An arginine flanked by glutamates and hydrophobic side chains marks the site where this nanobody meets its target, ribonuclease P protein component 1 from Thermoplasmata (possibly a single domain of it). The nanobody starts with its CDR3 loop against the target's strands and its CDR1 beside a neighboring loop. All structures and binding effects here are computed, and none has been tested by experiment.

Target: MKAGDFRRRELIGLEVEIVQATCASYLEIRGKVVDETRNTFVIEHEGAEKVVPKECCEFLFREGSHAFKVSGKDIKFRPEDRIKKVR

Starting nanobody: QVQLQESGGGLVQAGGSLRLSCAASGGTSVFSAMAWFRQAPGKAREFAAGINKSGSSIDYEDSVKGRFTISRDNAKNTMYLQMNSLKPEDTAVYYCAATYFTNVLLRDLETLAAHWGKGTQVTVSS

A model of the two together, with the target as the first chain:
């Protein structure tokens, strides 16, 4: 199994920051991913849940002492569905 | 988009002082942690100093401890590095780095920070 294939892993529970977005208001949202749908993440930000569209954002996820960037358009499906769609 | 801009570098004689600034623009949120890294010619980039949001956690690389003082002004979204008693071995490009991730070890910003400046040259002549 190849290490680092983020498109096949569960992202719920990871700390996340939005590093690029077409709407600047999304750039202020950061925290823990609490849910994922086909086209969105739900992020707990300052005690409130925020729904963030995937397609227009670039995300930085934390894994331990390292971080990795993911373009939201590359992860538009839930993990189980992403495995079937990612080639 | 958030951008970091370093300033205050230059040429100084050994024993002198410089004050570096790193100003953040393009966002309104205060970073959870910020740090200075430096890279001398032909060497790997190394941690110099780091500070968390409140200033309650500060860390220094051993060779600069007692000579460098890191601080930040959250109202201006700016970090500073006061460098005193400068030595030729302090010659490097100094980069600022920042993260919104919480509860980070300051030295880990090398691999956690998404926000980096372009660097400012510090040259210390003997």
């Amino acid at each position: 199994m190849k290490a680092g294939d983020f498109r096949r892993r569960e992202l719920i529970g990871l700390e996340v920051e939005i590093v690029q977005a077409t709407c600047a208001s999304y750039l202020e949202i950061r925290g823990k991913v609490v849910d994922e749908t086909r086209n969105t993440f739900v992020i707990e930000h300052e005690g409130a849940e925020k729904v963030v569209p995937k397609e227009c954002c670039e995300f930085l996820f934390r894994e331990g002492s390292h971080a990795f960037k993911v373009s939201g358009k590359d992860i538009k499906f839930r993990p189980e569905d992403r495995i079937k769609k990612v080639r | 988009q958030v951008q970091l801009q370093e300033s205050g570098g230059g040429l100084v004689q050994a024993g002198g002082s410089l004050r570096l600034s790193c100003a953040a623009s393009g966002g309104t949120s205060v970073f959870s942690a910020m740090a200075w890294f430096r890279q001398a010619p032909g060497k790997a980039r190394e941690f110099a100093a780091g500070i968390n949001k409140s200033g309650s956690s500060i860390d220094y690389e051993d060779s600069v401890k007692g000579r460098f003082t890191i601080s930040r002004d959250n109202a201006k979204n700016t970090m500073y590095l006061q460098m005193n008693s400068l030595k030729p071995e302090d010659t490097a490009v100094y980069y600022c780095a920042a993260t919104y991730f919480t509860n980070v070890l300051l030295r880990d910003l090398e691999t956690l920070a998404a926000h980096w400046g372009k660097g400012t040259q510090v040259t210390v002549s003997s």

Numbering runs sequentially along each chain and follows no antibody scheme. Every candidate makes replacements in the nanobody and is compared with the parent sequence, the best design so far.

In CDR3, D108 only grazes the target's S65. What does D108P do?

Prediction: The candidate is predicted to bind much worse, and no reliable pose emerges. So faint a contact hardly explains this, but proline restricts the backbone and may distort the loop.

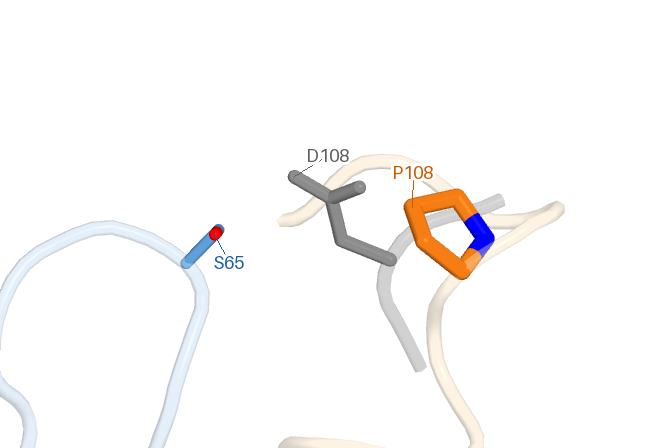
D108P beside the target's S65, with the old side chain gray, the new one orange and target residues blue. Only one of the repeated predictions is pictured each time, with dashes for its possible hydrogen bonds; only those that persist from model to model count as bonds in the text.

F101 of CDR3 rests against the target's E15, V16, L60, R62 and A67. How does adding a hydroxyl through F101Y affect binding?

Prediction: It is predicted to impair binding severely, leaving no dependable model of the complex. The ring's partly hydrophobic seat may offer a hydroxyl neither room nor a partner.

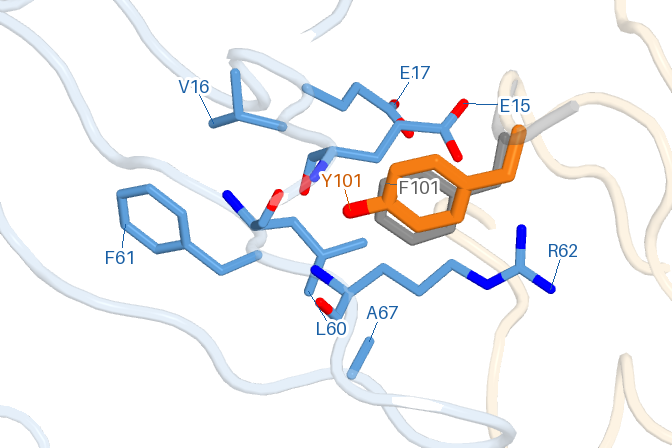
F101Y laid onto the parent's pose, among target residues including V16, L60 and R62.

T111, also in CDR3, hydrogen-bonds to the backbone of the target's S65, lies against H66 and pairs backbone to backbone with A67. What follows from T111I?

Prediction: Much worse binding is predicted, with the nanobody's placement uncertain. Isoleucine keeps threonine's branching but lacks its hydroxyl, so the bond to S65 probably matters.

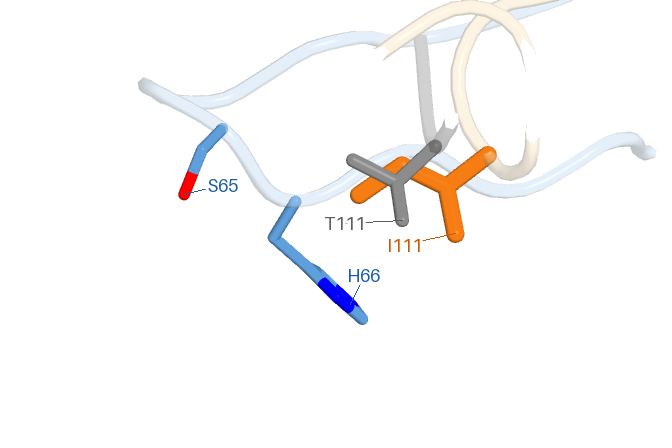
T111I near the target's S65 and H66.

S29 in CDR1 hydrogen-bonds to the target's E28 and R30. What happens when S29R joins F101Y, which alters the ring lying against the target's V16 and L60?

Prediction: The pair is predicted to bind far worse and has no convincing pose. F101Y does as much alone, so the arginine's own effect is unknown.

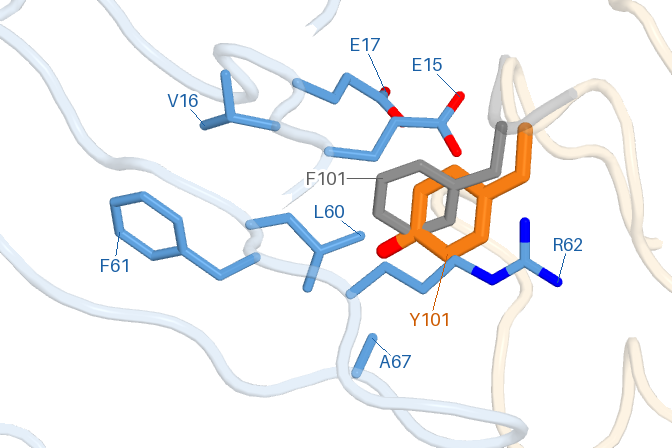
F101Y from this pair, superimposed on the parent's pose near the target's V16, L60 and R62.

In CDR3, Y100 leans on the target's E17 and R30, while T102 hydrogen-bonds to E15 and R62. How do Y100D and T102D fare together?

Prediction: They are predicted to impair binding greatly, and the model finds no settled arrangement. Two new carboxylates near the target's E15 and E17 would plausibly be repelled, though neither replacement can be blamed separately.

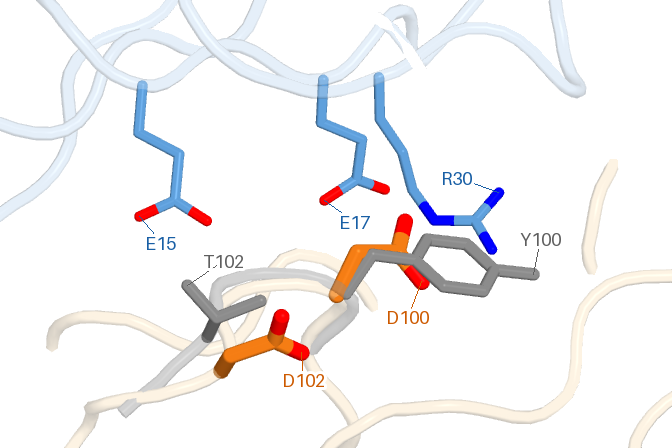
Y100D and T102D laid onto the parent's pose, with the target's E15, E17 and R30.

G26 in CDR1 has no lasting contact with the target, whereas Y100 lies against its E17 and R30. What comes of G26Y with Y100W?

Prediction: This candidate is predicted to bind better and becomes the parent sequence. Y26 makes no stable contact, but W100 covers the target's E17, E28 and R30 and bonds to E17 through its backbone. The nanobody's T99 and the backbone of F101 also gain hydrogen bonds to E17, and the backbone of N103 gains one to R62. Meanwhile T28 loses a bond to the target's E28, and T111 lets go of H66 and A67. The broader indole may seat CDR3 more closely along the strand, although the two replacements are not tried separately.

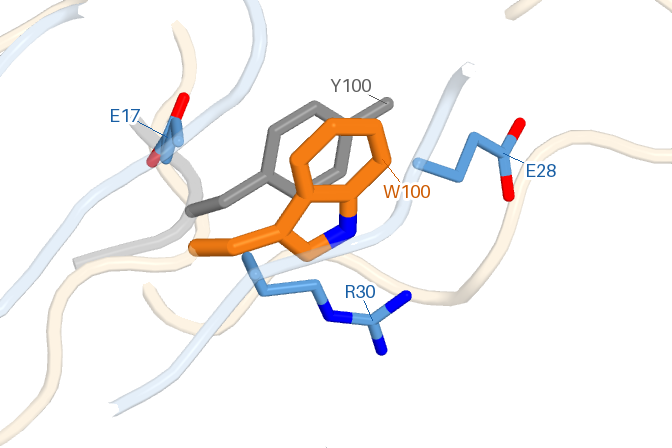
Y100W with the target's E17, E28 and R30.

V104 in CDR3 just brushes the target's R62. What is the effect of V104W?

Prediction: The candidate is predicted to bind far worse, with no trustworthy pose. The slight original contact offers little explanation; an indole may simply crowd the loop or the arginine.

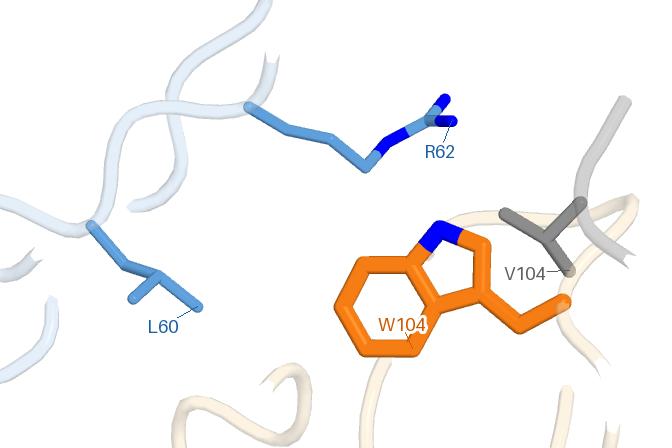
V104W near the target's L60 and R62.

D108 skims the target's S65, and its CDR3 neighbor L112 sits against R62, S65, H66 and A67. How does D108A combined with L112M compare?

Prediction: Worse binding is predicted. M112 keeps the same partners, while A108 has no consistent contact. The nanobody's Y26 and A114 settle against the target's E28 and E17, respectively, but S29 loses its bonds to E28, and framework residue Q1 loses its bond to the backbone of A21. These distant changes suggest a shifted pose, which either replacement could cause.

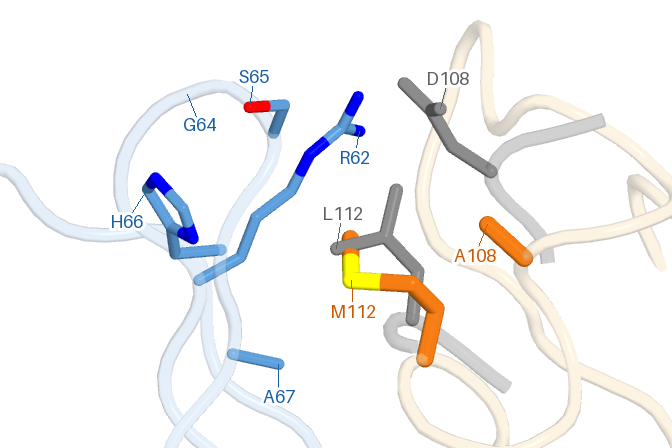
L112M and D108A beside the target's R62 and G64 through A67.

The nanobody's S29 now bonds to the target's E28 by both backbone and side chain. F101 touches E15, V16, E17, L60 and R62, with a backbone bond to E17. What do S29K and F101I do together?

Prediction: They are predicted to impair binding sharply, and no credible pose results. Lysine might complement E28, but it gives up serine's short reach, and isoleucine cannot reproduce a flat ring. Either or both could be responsible.

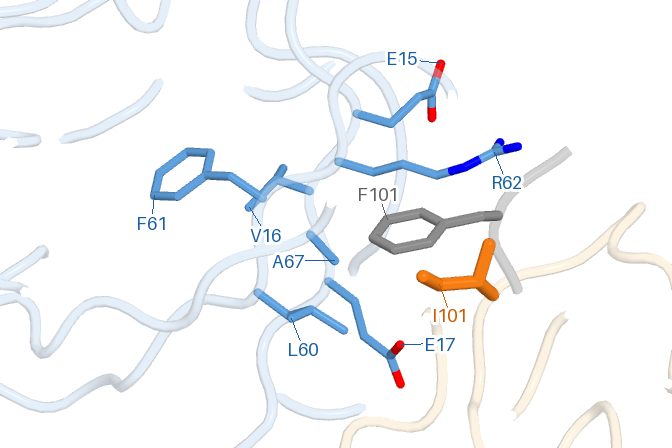
F101I among target residues including V16, L60 and R62.

What about S29Y alone, at the serine that hydrogen-bonds to the target's E28?

Prediction: It is predicted to bind worse. Y29 lies against the target's E28, R30, H45 and E46 but forms neither of serine's bonds. Although the nanobody's H115 gains packing on E17, T99 and W100 lose their bonds to that glutamate, and Q1 loses its bond to A21. The bulky ring probably nudges the nanobody out of register.

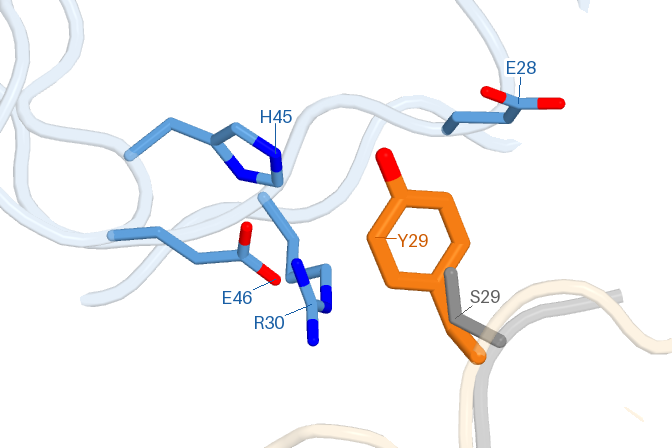
S29Y with the target's E28, R30, H45 and E46.

S29D and F101K put charges at the serine bonded to the target's E28 and at the ring resting on V16 and L60. How does binding respond?

Prediction: Far worse binding is expected, without a well-defined complex. Aspartate could repel E28, and lysine would bring charge into a partly nonpolar seat beside R62, but their effects cannot be separated.

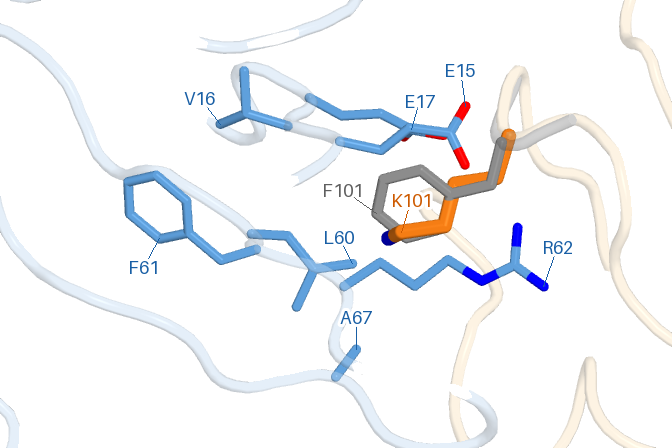
F101K overlaid on the parent's pose, near the target's V16, L60 and R62.

With W100 next door, the nanobody's F101 contacts the target's E17 as well as E15, V16, L60 and R62. What does F101Y do in this setting?

Prediction: It is again predicted to impair binding severely, with no reliable pose. The same result in two backgrounds suggests that the seat itself disfavors the hydroxyl.

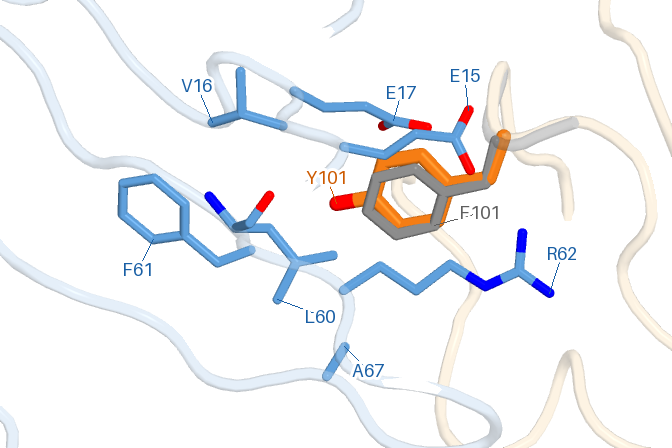
F101Y laid onto the pose of the W100 parent, with target residues including E17, L60 and R62.

The nanobody's T111 retains its bond to the backbone of the target's S65. What if T111F accompanies F101Y, at the ring against V16 and L60?

Prediction: This pair is predicted to bind much worse and cannot be placed with confidence. F111 lacks the bonding hydroxyl, but F101Y is enough to account for the result.

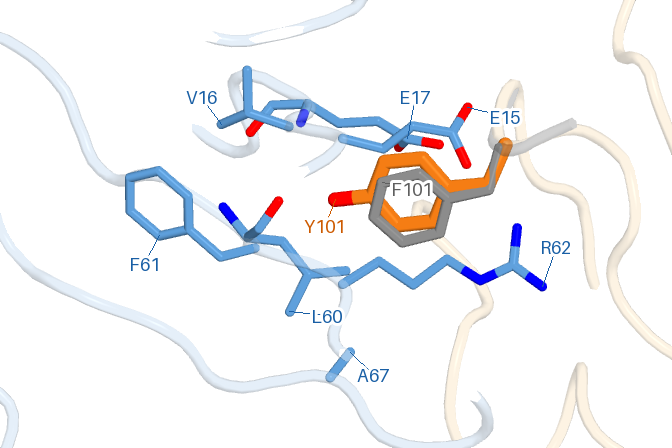
F101Y from this pair, superimposed on the parent's pose beside the target's V16, L60 and R62.

G27 in CDR1 makes only glancing contact with the target's E28. What does G27A change?

Prediction: The replacement is predicted to improve binding and enters the parent sequence, joining G26Y and Y100W. A27 itself still only grazes E28. However, the nanobody's T28 gains backbone and side-chain hydrogen bonds to that glutamate, and A114 comes to rest on the target's E17. Alanine is less flexible than glycine and may steady CDR1 in a shape suited to those bonds.

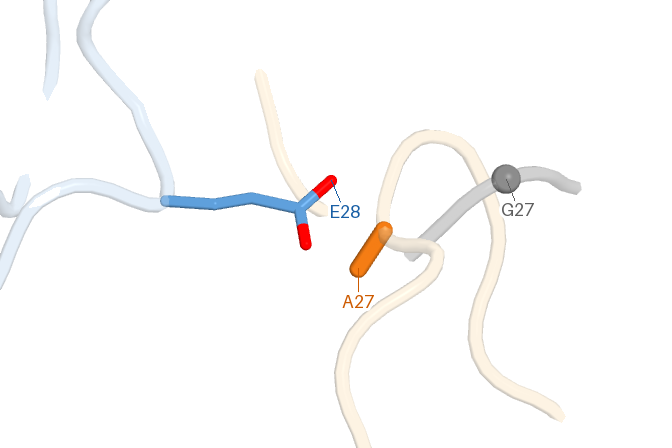
G27A near the target's E28, with the earlier nanobody laid onto the new pose.

The nanobody's T102 bonds to the target's E15 and R62, and L112 nestles against R62, S65 and H66. What results from T102V with L112Y?

Prediction: Much worse binding is predicted, and the pose is unresolved. Valine removes the hydroxyl that bonds to E15, while tyrosine may be too large for leucine's place. Their shares of the loss are unknown.

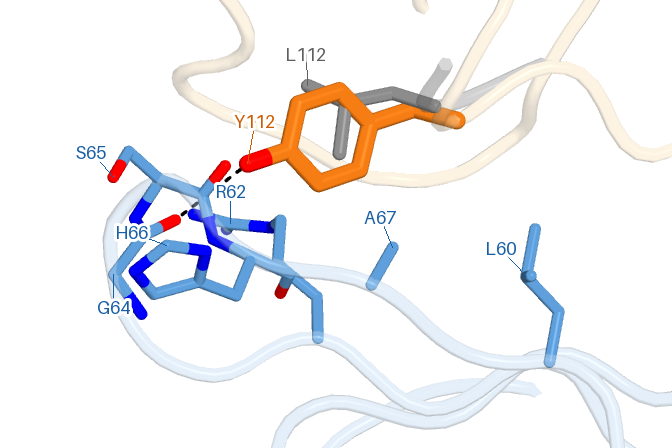
L112Y among target residues including R62, S65 and H66.

D108 of the nanobody still has only its faint contact with the target's S65. How does D108H perform?

Prediction: It is predicted to bind far worse. H108 presses against S65, and the nanobody's T111 recovers its contacts with H66 and A67, while A114 leaves E17. These changes do not explain so large a loss. Since every candidate lacking D108 fares worse, the aspartate may support CDR3's shape.

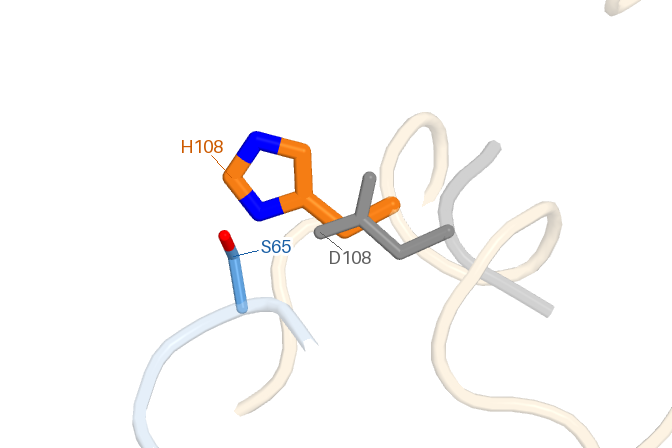
D108H next to the target's S65.

In this parent sequence, S29 hydrogen-bonds to both E28 and R30 of the target. What is the consequence of S29I?

Prediction: The replacement is predicted to impair binding greatly. I29 only skims the target's E28, R30 and E46. The nanobody's T111 regains its backbone bond with A67, but Q1 loses Q20 and A21, and T99 loses its bond to E17. As with tyrosine, a larger side chain seems unable to stand in for serine's close polar contacts.

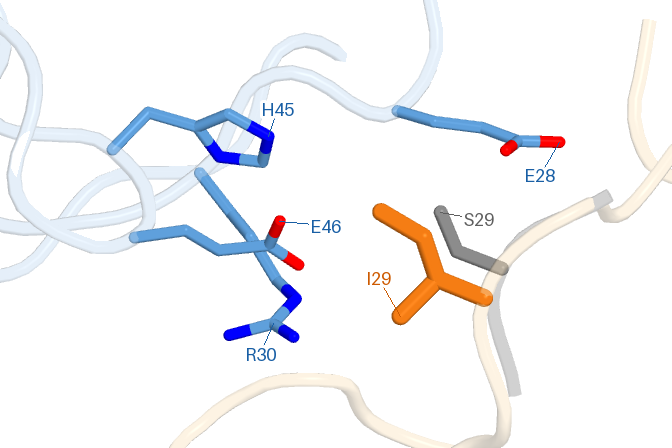
S29I with the target's E28, R30, H45 and E46.

The nanobody's Y26 lightly touches the target's E28, and F101 remains against E15, V16, E17, L60 and R62. How do Y26L and F101W compare with the parent sequence?

Prediction: Together they are predicted to bind much worse, with no dependable pose. An indole overfilling the seat of F101 is a plausible cause, though this pair does not isolate it.

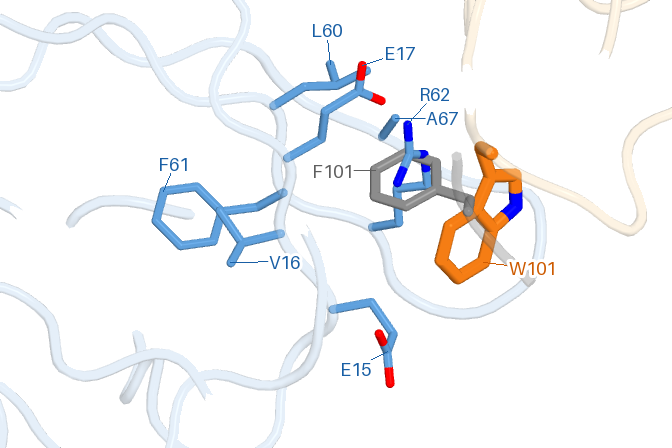
F101W among target residues including V16, L60 and R62.

What does Y26R do, given tyrosine's marginal contact with the target's E28?

Prediction: Binding is predicted to stay about the same, and the parent sequence keeps Y26. R26 also just brushes E28, forming no salt bridge. This position apparently needs no aromatic ring, which hints, without proving, that Y100W drives the earlier gain.

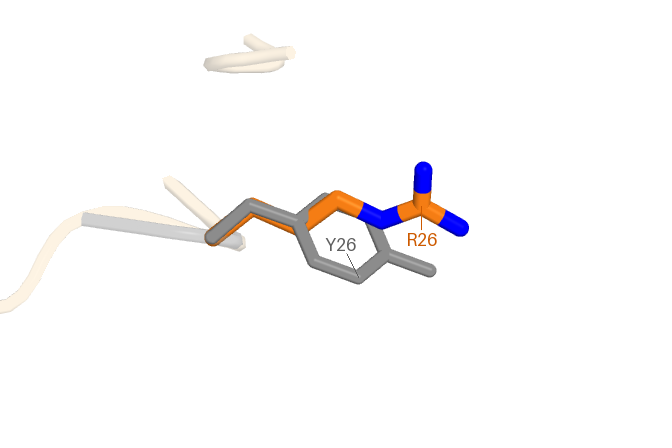
Y26R, with no target residue close enough to be drawn.

The best design carries G26Y, G27A and Y100W. It is predicted to bind far better than the starting nanobody, with moderate confidence in the modeled interface.

Final nanobody: QVQLQESGGGLVQAGGSLRLSCAASYATSVFSAMAWFRQAPGKAREFAAGINKSGSSIDYEDSVKGRFTISRDNAKNTMYLQMNSLKPEDTAVYYCAATWFTNVLLRDLETLAAHWGKGTQVTVSS

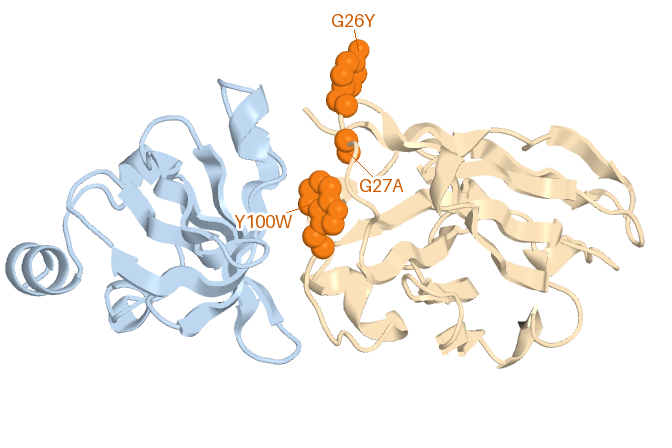
The final complex, with the target pale blue, the nanobody pale orange and the side chains that differ from the start as orange spheres.

For this target, the predictions favor a CDR3 that combines aromatic packing with hydrogen bonds along the strands. Phenylalanine suits nanobody position 101, against the target's V16, L60 and R62, and the better designs have tryptophan at 100, across E17, E28 and R30. Around these rings, T99 and H115 bond to the target's E17, T102 to E15 and R62, and the backbone of N103 to R62. Threonine at 111 supplies a hydroxyl for the target's S65 backbone, with L112 packed alongside. In CDR1, the models favor alanine over glycine at 27 and the small hydroxyl side chains of T28 and S29 facing the target's E28, while position 26 accepts tyrosine or arginine.

The predictions argue against tyrosine at 101, bulky side chains at 29 or 104, isoleucine at 111 and paired aspartates at 100 and 102. They also favor keeping D108, despite how little of the target it touches.